# Nanobody variants against a HicA family toxin

The target was a HicA family toxin from a type II toxin-antitoxin system, and the binder was a 116-residue nanobody. The site consisted mostly of loops, bordered by helix and strand, and mixed hydrophobic side chains with charged ones.

Target sequence: MRLTPISQPELIKALHRLGWEGPIYRSDHPFMIKEGRPPLKIANPHGEDISIDLLIRILRQAGISRKDWLQARLGK

Starting nanobody: QLQLVESGGGLVQAGGSLRLSCTASGSTSLMGWFRQGPGKEREFVAVIIISNGYTYYVDSVKGRFTISRDNAKNTLYLQMNSLKSEDTAVYYCAAITPTNLYKWYWGKGTRVTVSS

Predicted starting complex, target first:
């Protein structure tokens, strides 16, 4: 199964299913938090879907496996 | 609707301490404090994850402020030590409920003034 682009609201929903909390708004971007992980910045230029390239970077920073991501996304 | 009621604000000398309280009317998943100084945007101060007690602070308050919660009383605290004039602001209690993870609920705020 392949990664696909996602809207910011749907990204946040999936991150909540994976135990992340937020969003917490600072200046020009929100971030999310999880115990044991660095804060996760969620950059999204004004309503555009998050590209596959950006999603890959977010998942790597969050320590989320492809399998766990796809399962969390399917909860919708 | 979730209601949040803050207390504990006041006038304090620089170097002094205050403890803010916030009582929530219902279940929360994330609680925190934000503040708005004169002529500034509201800014994040600190949060606590309700399920596991993990805390996260803005850098400018680390080591001086402590966020905590009394689960039995559904009450959030902010212990503010070594206060500086730049901490002068209206402090807002804020929370996210388990049933609507997109929406922050806000208290009316409590004023903290730090004098020299």
């Amino acid at each position: 199964m392949r990664l696909t682009p996602i809207s910011q609201p749907e990204l946040i929903k999936a991150l909540h299913r994976l135990g992340w909390e937020g969003p917490i708004y600072r200046s020009d971007h929100p971030f999310m938090i999880k115990e044991g992980r660095p804060p996760l910045k969620i950059a999204n230029p004004h309503g555009e879907d998050i590209s596959i390239d950006l999603l890959i970077r977010i998942l790597r920073q969050a320590g989320i496996s492809r399998k766990d991501w796809l399962q969390a996304r399917l909860g919708k | 609707q979730l209601q949040l009621v803050e207390s504990g604000g006041g006038l304090v000398q620089a170097g002094g301490s205050l403890r803010l309280s916030c009582t929530a009317s219902g279940s929360t998943s994330l609680m925190g404090w934000f503040r708005q100084g004169p002529g500034k945007e509201r800014e994040f101060v600190a949060v606590i994850i309700i399920s596991n007690g993990y805390t996260y602070y803005v850098d400018s308050v680390k080591g001086r402020f402590t966020i905590s919660r009394d689960n039995a009383k559904n009450t959030l605290y902010l212990q503010m030590n070594s206060l500086k004039s730049e901490d002068t602001a209206v402090y807002y209690c804020a929370a996210i409920t388990p049933t609507n993870l997109y929406k922050w609920y806000w208290g009316k705020g409590t004023r903290v003034t730090v004098s020299s």

Numbering runs sequentially along each chain and follows no antibody scheme. Every structure and binding effect here came from computation, and none was measured.

In the starting model, binder F44, V47, I49, Y54, Y56 and W104 covered a hydrophobic surface built around target I24, F31 and I33. Each step edited the parent sequence, meaning the best nanobody up to that point.

## 1. S29->L and Y56->F

Together, S29->L and Y56->F greatly weakened predicted binding. Binder S29 had only grazed target E21, whereas binder Y56 had rested against target F31, I33 and P39. The variant could not be placed reliably, so the cost of losing the tyrosine hydroxyl could not be separated from that of putting leucine near a carboxylate.

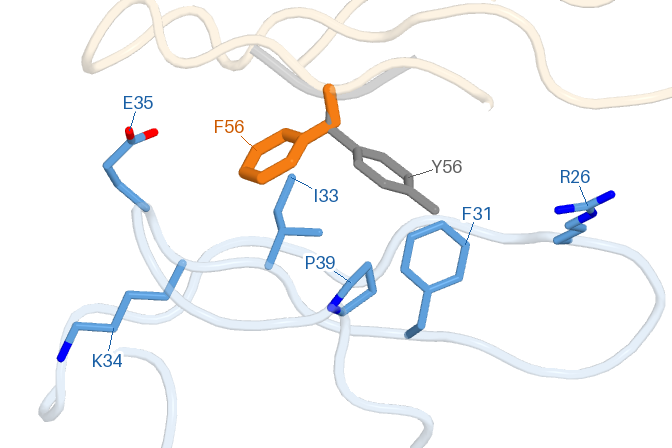
Binder Y56->F, with the old side chain in gray, the new one in orange, and target residues including F31, I33 and P39 in blue. The close-ups each come from a single predicted structure, whose polar contacts are dashed; the text goes by what most predictions agree on, which may be fewer bonds.

## 2. Y56->K and I96->K

The computed verdict on Y56->K with I96->K was strongly detrimental, and no dependable binding mode emerged. Lysines replaced both the ring covering target F31, I33 and P39 and the isoleucine against target G22. Burying charge on such nonpolar surfaces was probably expensive, though either edit could have been responsible.

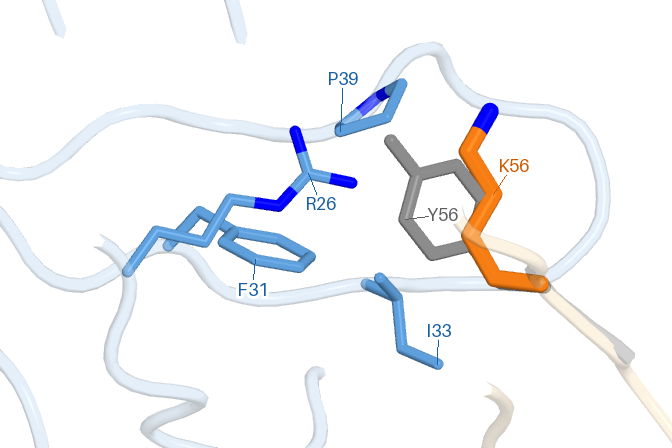
Binder Y56->K, overlaid on the parent's pose, near target R26, F31, I33 and P39.

## 3. N52->F

In the predictions, N52->F appeared to compromise binding severely. Binder N52 had hydrogen-bonded to target E35, and the variant had no well-defined placement. Phenylalanine cannot donate that bond and is much larger, so lost polarity or crowding beside the carboxylate could explain the result.

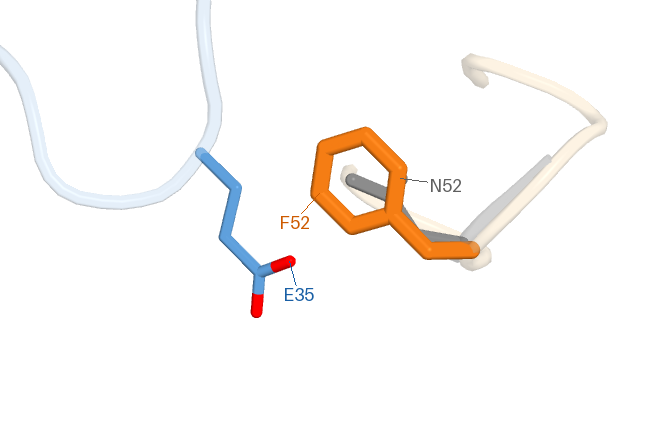
Binder N52->F, superimposed on the parent's pose, beside target E35.

## 4. Y102->V

For modelled binding to the target, Y102->V was beneficial. The tyrosine had leaned on target P9 and I12 and hydrogen-bonded to the P9 backbone, while valine only brushed target I12 and P23. Next door, however, the backbone of binder L101 gained a hydrogen bond to target H16. The smaller side chain may have let the loop settle more comfortably. This variant became the parent sequence.

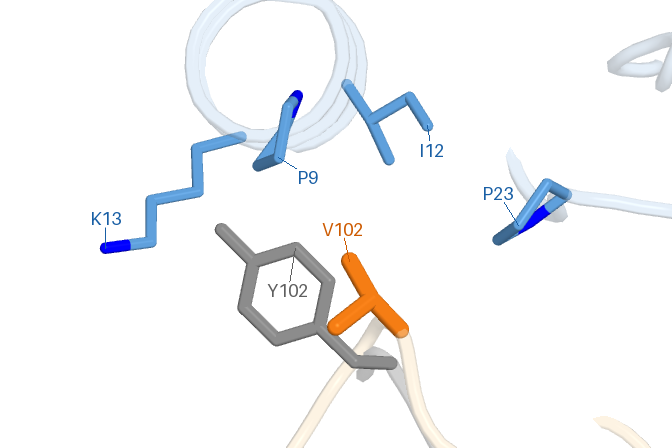
Binder Y102->V among target P9, I12, K13 and P23.

## 5. I96->T and T99->E

The short version for I96->T with T99->E: better predicted binding. Binder I96 had touched target G22, but T96 had no lasting partner, and position 99 had none before or after. The backbone hydrogen bond from binder L101 to target H16 also disappeared, so the contacts did not explain the gain. Both edits joined the parent sequence.

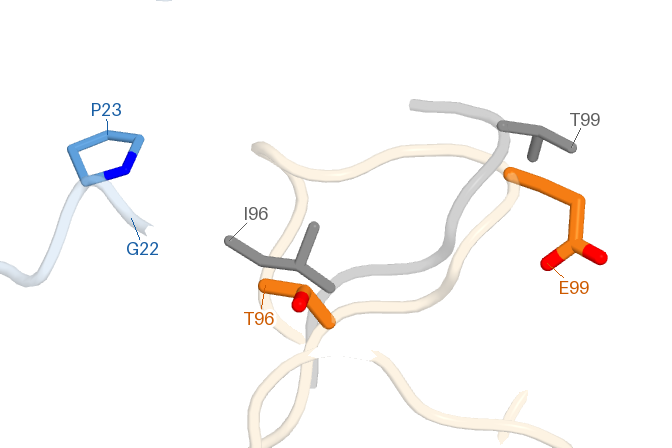
Binder I96->T and T99->E, shown with target G22 and P23.

## 6. Y54->T and L101->Y

What Y54->T and L101->Y did to predicted binding was leave it about as it was. Binder Y54 had stretched along target I33, K34 and E35, and threonine reached only E35. Tyrosine at 101 lay against target H16, as leucine had. Both edits may have been tolerated, or one may have offset the other. Neither was kept.

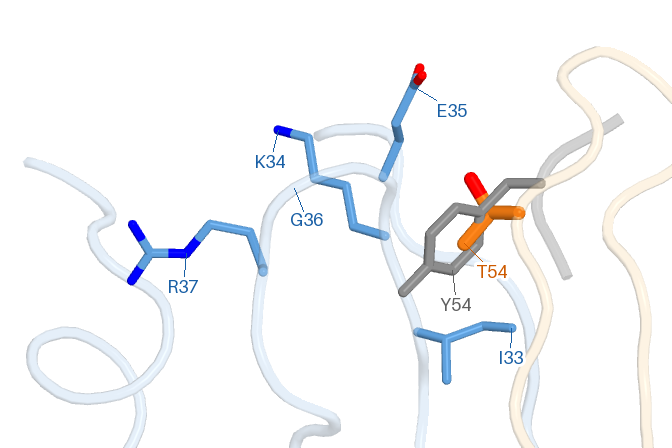
Binder Y54->T alongside the target stretch from I33 to R37.

## 7. Y54->L and L101->I

The variant carrying Y54->L and L101->I was computed to be far worse. Its position on the target was too uncertain to show what replaced the contacts of binder Y54 with target I33 to E35, or of binder L101 with target H16. Both new residues were hydrophobic, suggesting that shape mattered at one or both positions.

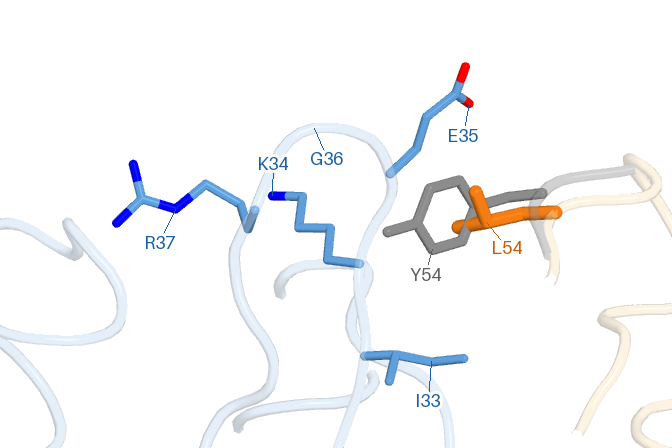
Binder Y54->L, with target I33, K34, E35, G36 and R37.

## 8. S29->Y and Y54->N

According to the models, S29->Y with Y54->N appeared to damage binding badly, leaving no trustworthy complex. A large ring replaced the serine near target E21, while a small amide replaced the ring along target I33 to E35. Since threonine at binder 54 had been tolerated in step 6, ring loss alone was an incomplete explanation.

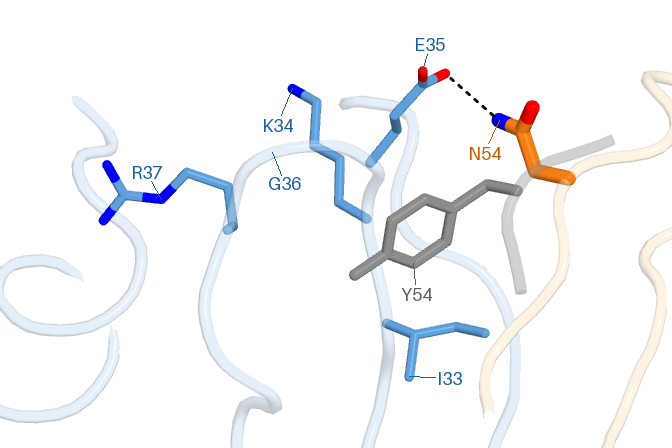
Binder Y54->N next to target residues I33 through R37.

## 9. I49->T and Y54->F

For expected binding, I49->T with Y54->F was essentially inconsequential. Phenylalanine preserved the contacts with target I33, K34 and E35, suggesting that the hydroxyl at 54 was dispensable. Binder T49 kept target E21 but lost I33, and a new hydrogen bond from binder S51 to target E21 may have compensated. The parent sequence stayed unchanged.

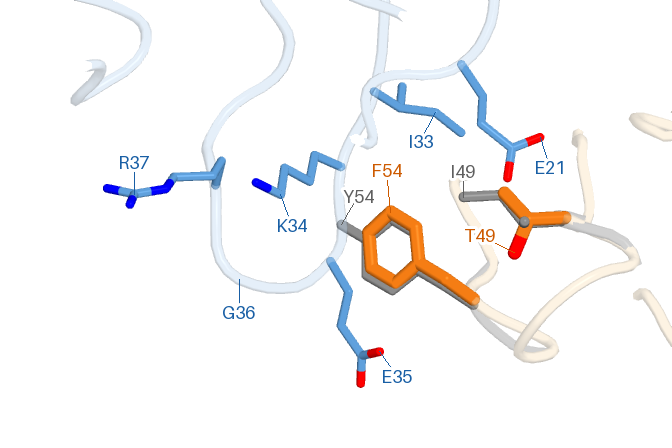
Binder Y54->F and I49->T, with target residues including E21, I33, K34 and E35.

## 10. I49->N and Y56->I

In brief, I49->N with Y56->I gave much worse predicted binding. Binder I49 had fitted against target E21 and I33, but asparagine merely skimmed E21. Isoleucine at 56 retained target I33 and P39 while giving up the aromatic contact with F31. Both edits thinned the cover over the hydrophobic surface, a plausible reason for the drop.

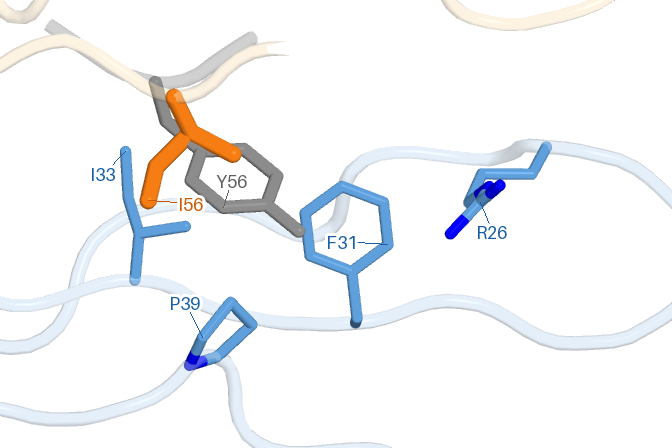
Binder Y56->I beside target R26, F31, I33 and P39.

## 11. V47->W and N52->Y

The effect of V47->W and N52->Y was to weaken modelled binding sharply, and the variant found no convincing orientation. Tryptophan may have been too large for the space where valine met target I24. Tyrosine also put a ring where binder N52 had originally bonded to target E35, echoing step 3, so either edit might have sufficed.

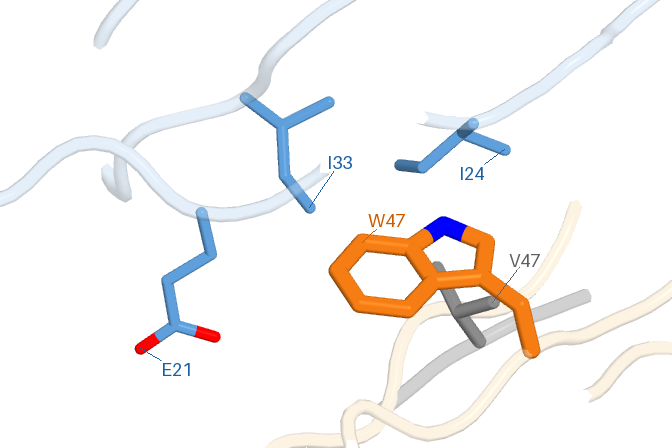
Binder V47->W, shown with target E21, I24 and I33.

## 12. L30->K and I49->L

For L30->K with I49->L, the predicted verdict was heavily detrimental. In the parent sequence, binder L30 contacted target E21 and I24, and binder I49 contacted target E21 and I33. Lysine could in principle have paired with the glutamate, but no reliable structure supported that. Lost nonpolar packing at 30 or altered branching at 49 may have spoiled the fit.

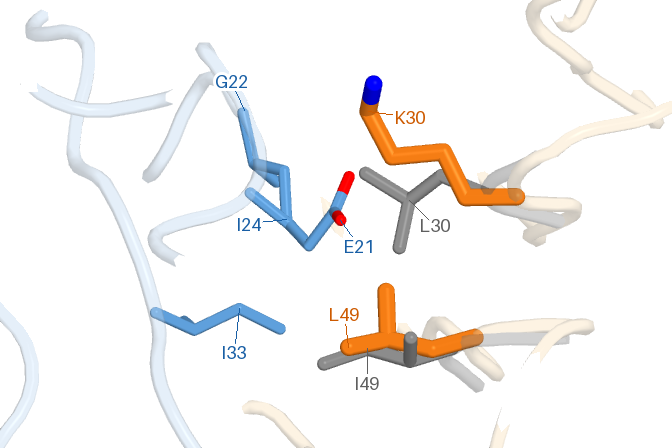
Binder L30->K and I49->L near target E21, G22, I24 and I33.

## 13. I49->W and Y56->F

By the calculations, I49->W with Y56->F appeared to undermine binding greatly, and the docking geometry was uncertain. Tryptophan may have crowded the space isoleucine had filled between target E21 and I33. Y56->F, beside target F31, I33 and P39, had also featured in step 1, which cast suspicion on losing that hydroxyl without isolating its effect.

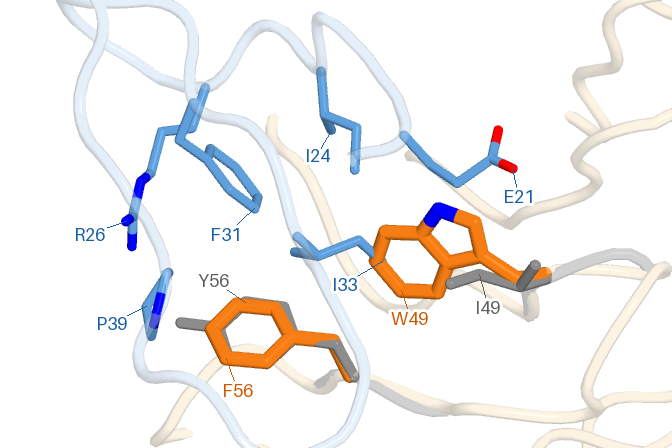
Binder Y56->F and I49->W, laid over the parent's pose, with target residues including E21, F31, I33 and P39.

## 14. V47->T and L101->T

For computed binding to the target, V47->T with L101->T was very harmful. Binder T47 still touched target I24, and binder T101 exchanged leucine's packing against target H16 for a hydrogen bond. The contacts offered little to explain so large a loss. A hydroxyl buried against target I24, or reduced cover over H16, may have outweighed the new bond.

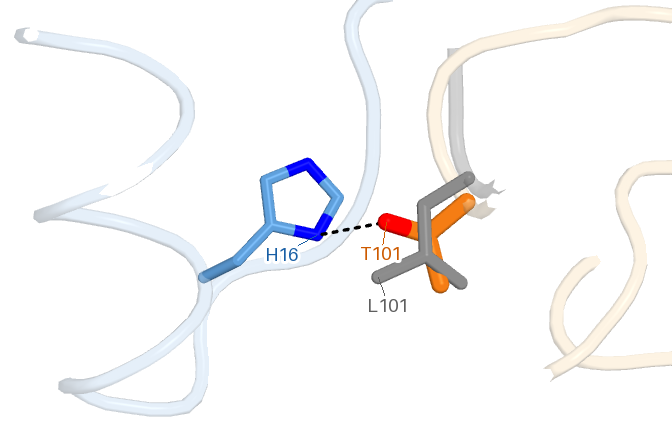
Binder L101->T next to target H16.

## 15. S29->N and L101->R

The short version for S29->N with L101->R: binding was predicted to improve. Asparagine hydrogen-bonded to target E21, which serine had scarcely reached. Arginine kept leucine's contact with target H16 and added a salt bridge to the same glutamate, its long chain offering both packing surface and charge. Better pairing of that carboxylate probably helped, although neither edit was tested alone. Both entered the parent sequence.

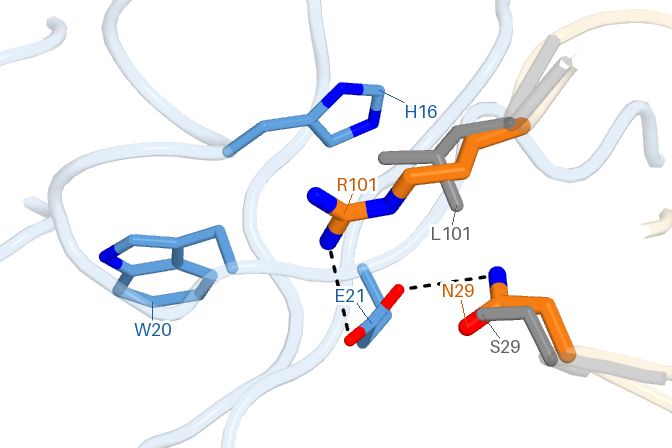
Binder L101->R and S29->N, with target H16, W20 and E21.

## 16. N29->Y and V47->M

What N29->Y and V47->M did to predicted binding was weaken it drastically. Binder Y29 kept a hydrogen bond to target E21 and also pressed against it, while binder M47 extended valine's contact with target I24 to include I33. Meanwhile, binder L30 lost its contact with target E21. The larger side chains may have disturbed their neighbors' fit, and neither was retained.

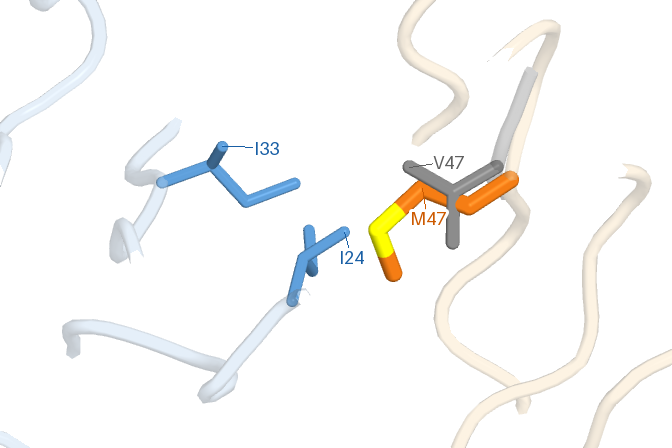
Binder V47->M beside target I24 and I33.

## The resulting design

The best design was the variant from step 15, which carried S29->N, I96->T, T99->E, L101->R and Y102->V. It ranked far above the start in predicted binding, and its interface was modelled with confidence.

Final nanobody: QLQLVESGGGLVQAGGSLRLSCTASGSTNLMGWFRQGPGKEREFVAVIIISNGYTYYVDSVKGRFTISRDNAKNTLYLQMNSLKSEDTAVYYCAATTPENRVKWYWGKGTRVTVSS

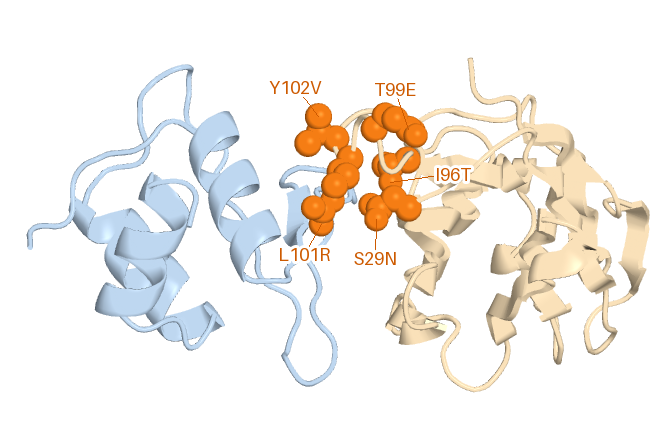
The whole final complex, with the target in pale blue, the binder in pale orange, and side chains that differ from the start as orange spheres.

## What this target wants from a binder

The predictions favored a closely fitted hydrophobic center. Binder F44 and V47 met target I24, binder I49 met target E21 and I33, and binder F44 and Y56 shared target F31, with Y56 also reaching I33 and P39. Binder W104 lay against target I24 and Y25 and hydrogen-bonded to the P23 backbone, though neither it nor F44 was varied. Along target I33 to E35, tyrosine or phenylalanine at binder 54 gave the fuller contact, while threonine was tolerated in one pairing.

Around target E21, the favored arrangement was a small hydrogen-bond donor at binder 29, leucine at 30, and arginine at 101, which also covered target H16. Compact valine was preferred to tyrosine at binder 102, and the polar pair T96 and E99 was favored without steady target contact.

The models argued against an aromatic ring at binder 52, even though the N52 hydrogen bond to target E35 was absent from the final interface. Less certainly, because the edits came in pairs, they disfavored extra bulk at binder 29, 47 and 49, lysine at 30 or 96, threonines at 47 and 101, and every replacement tried for Y56.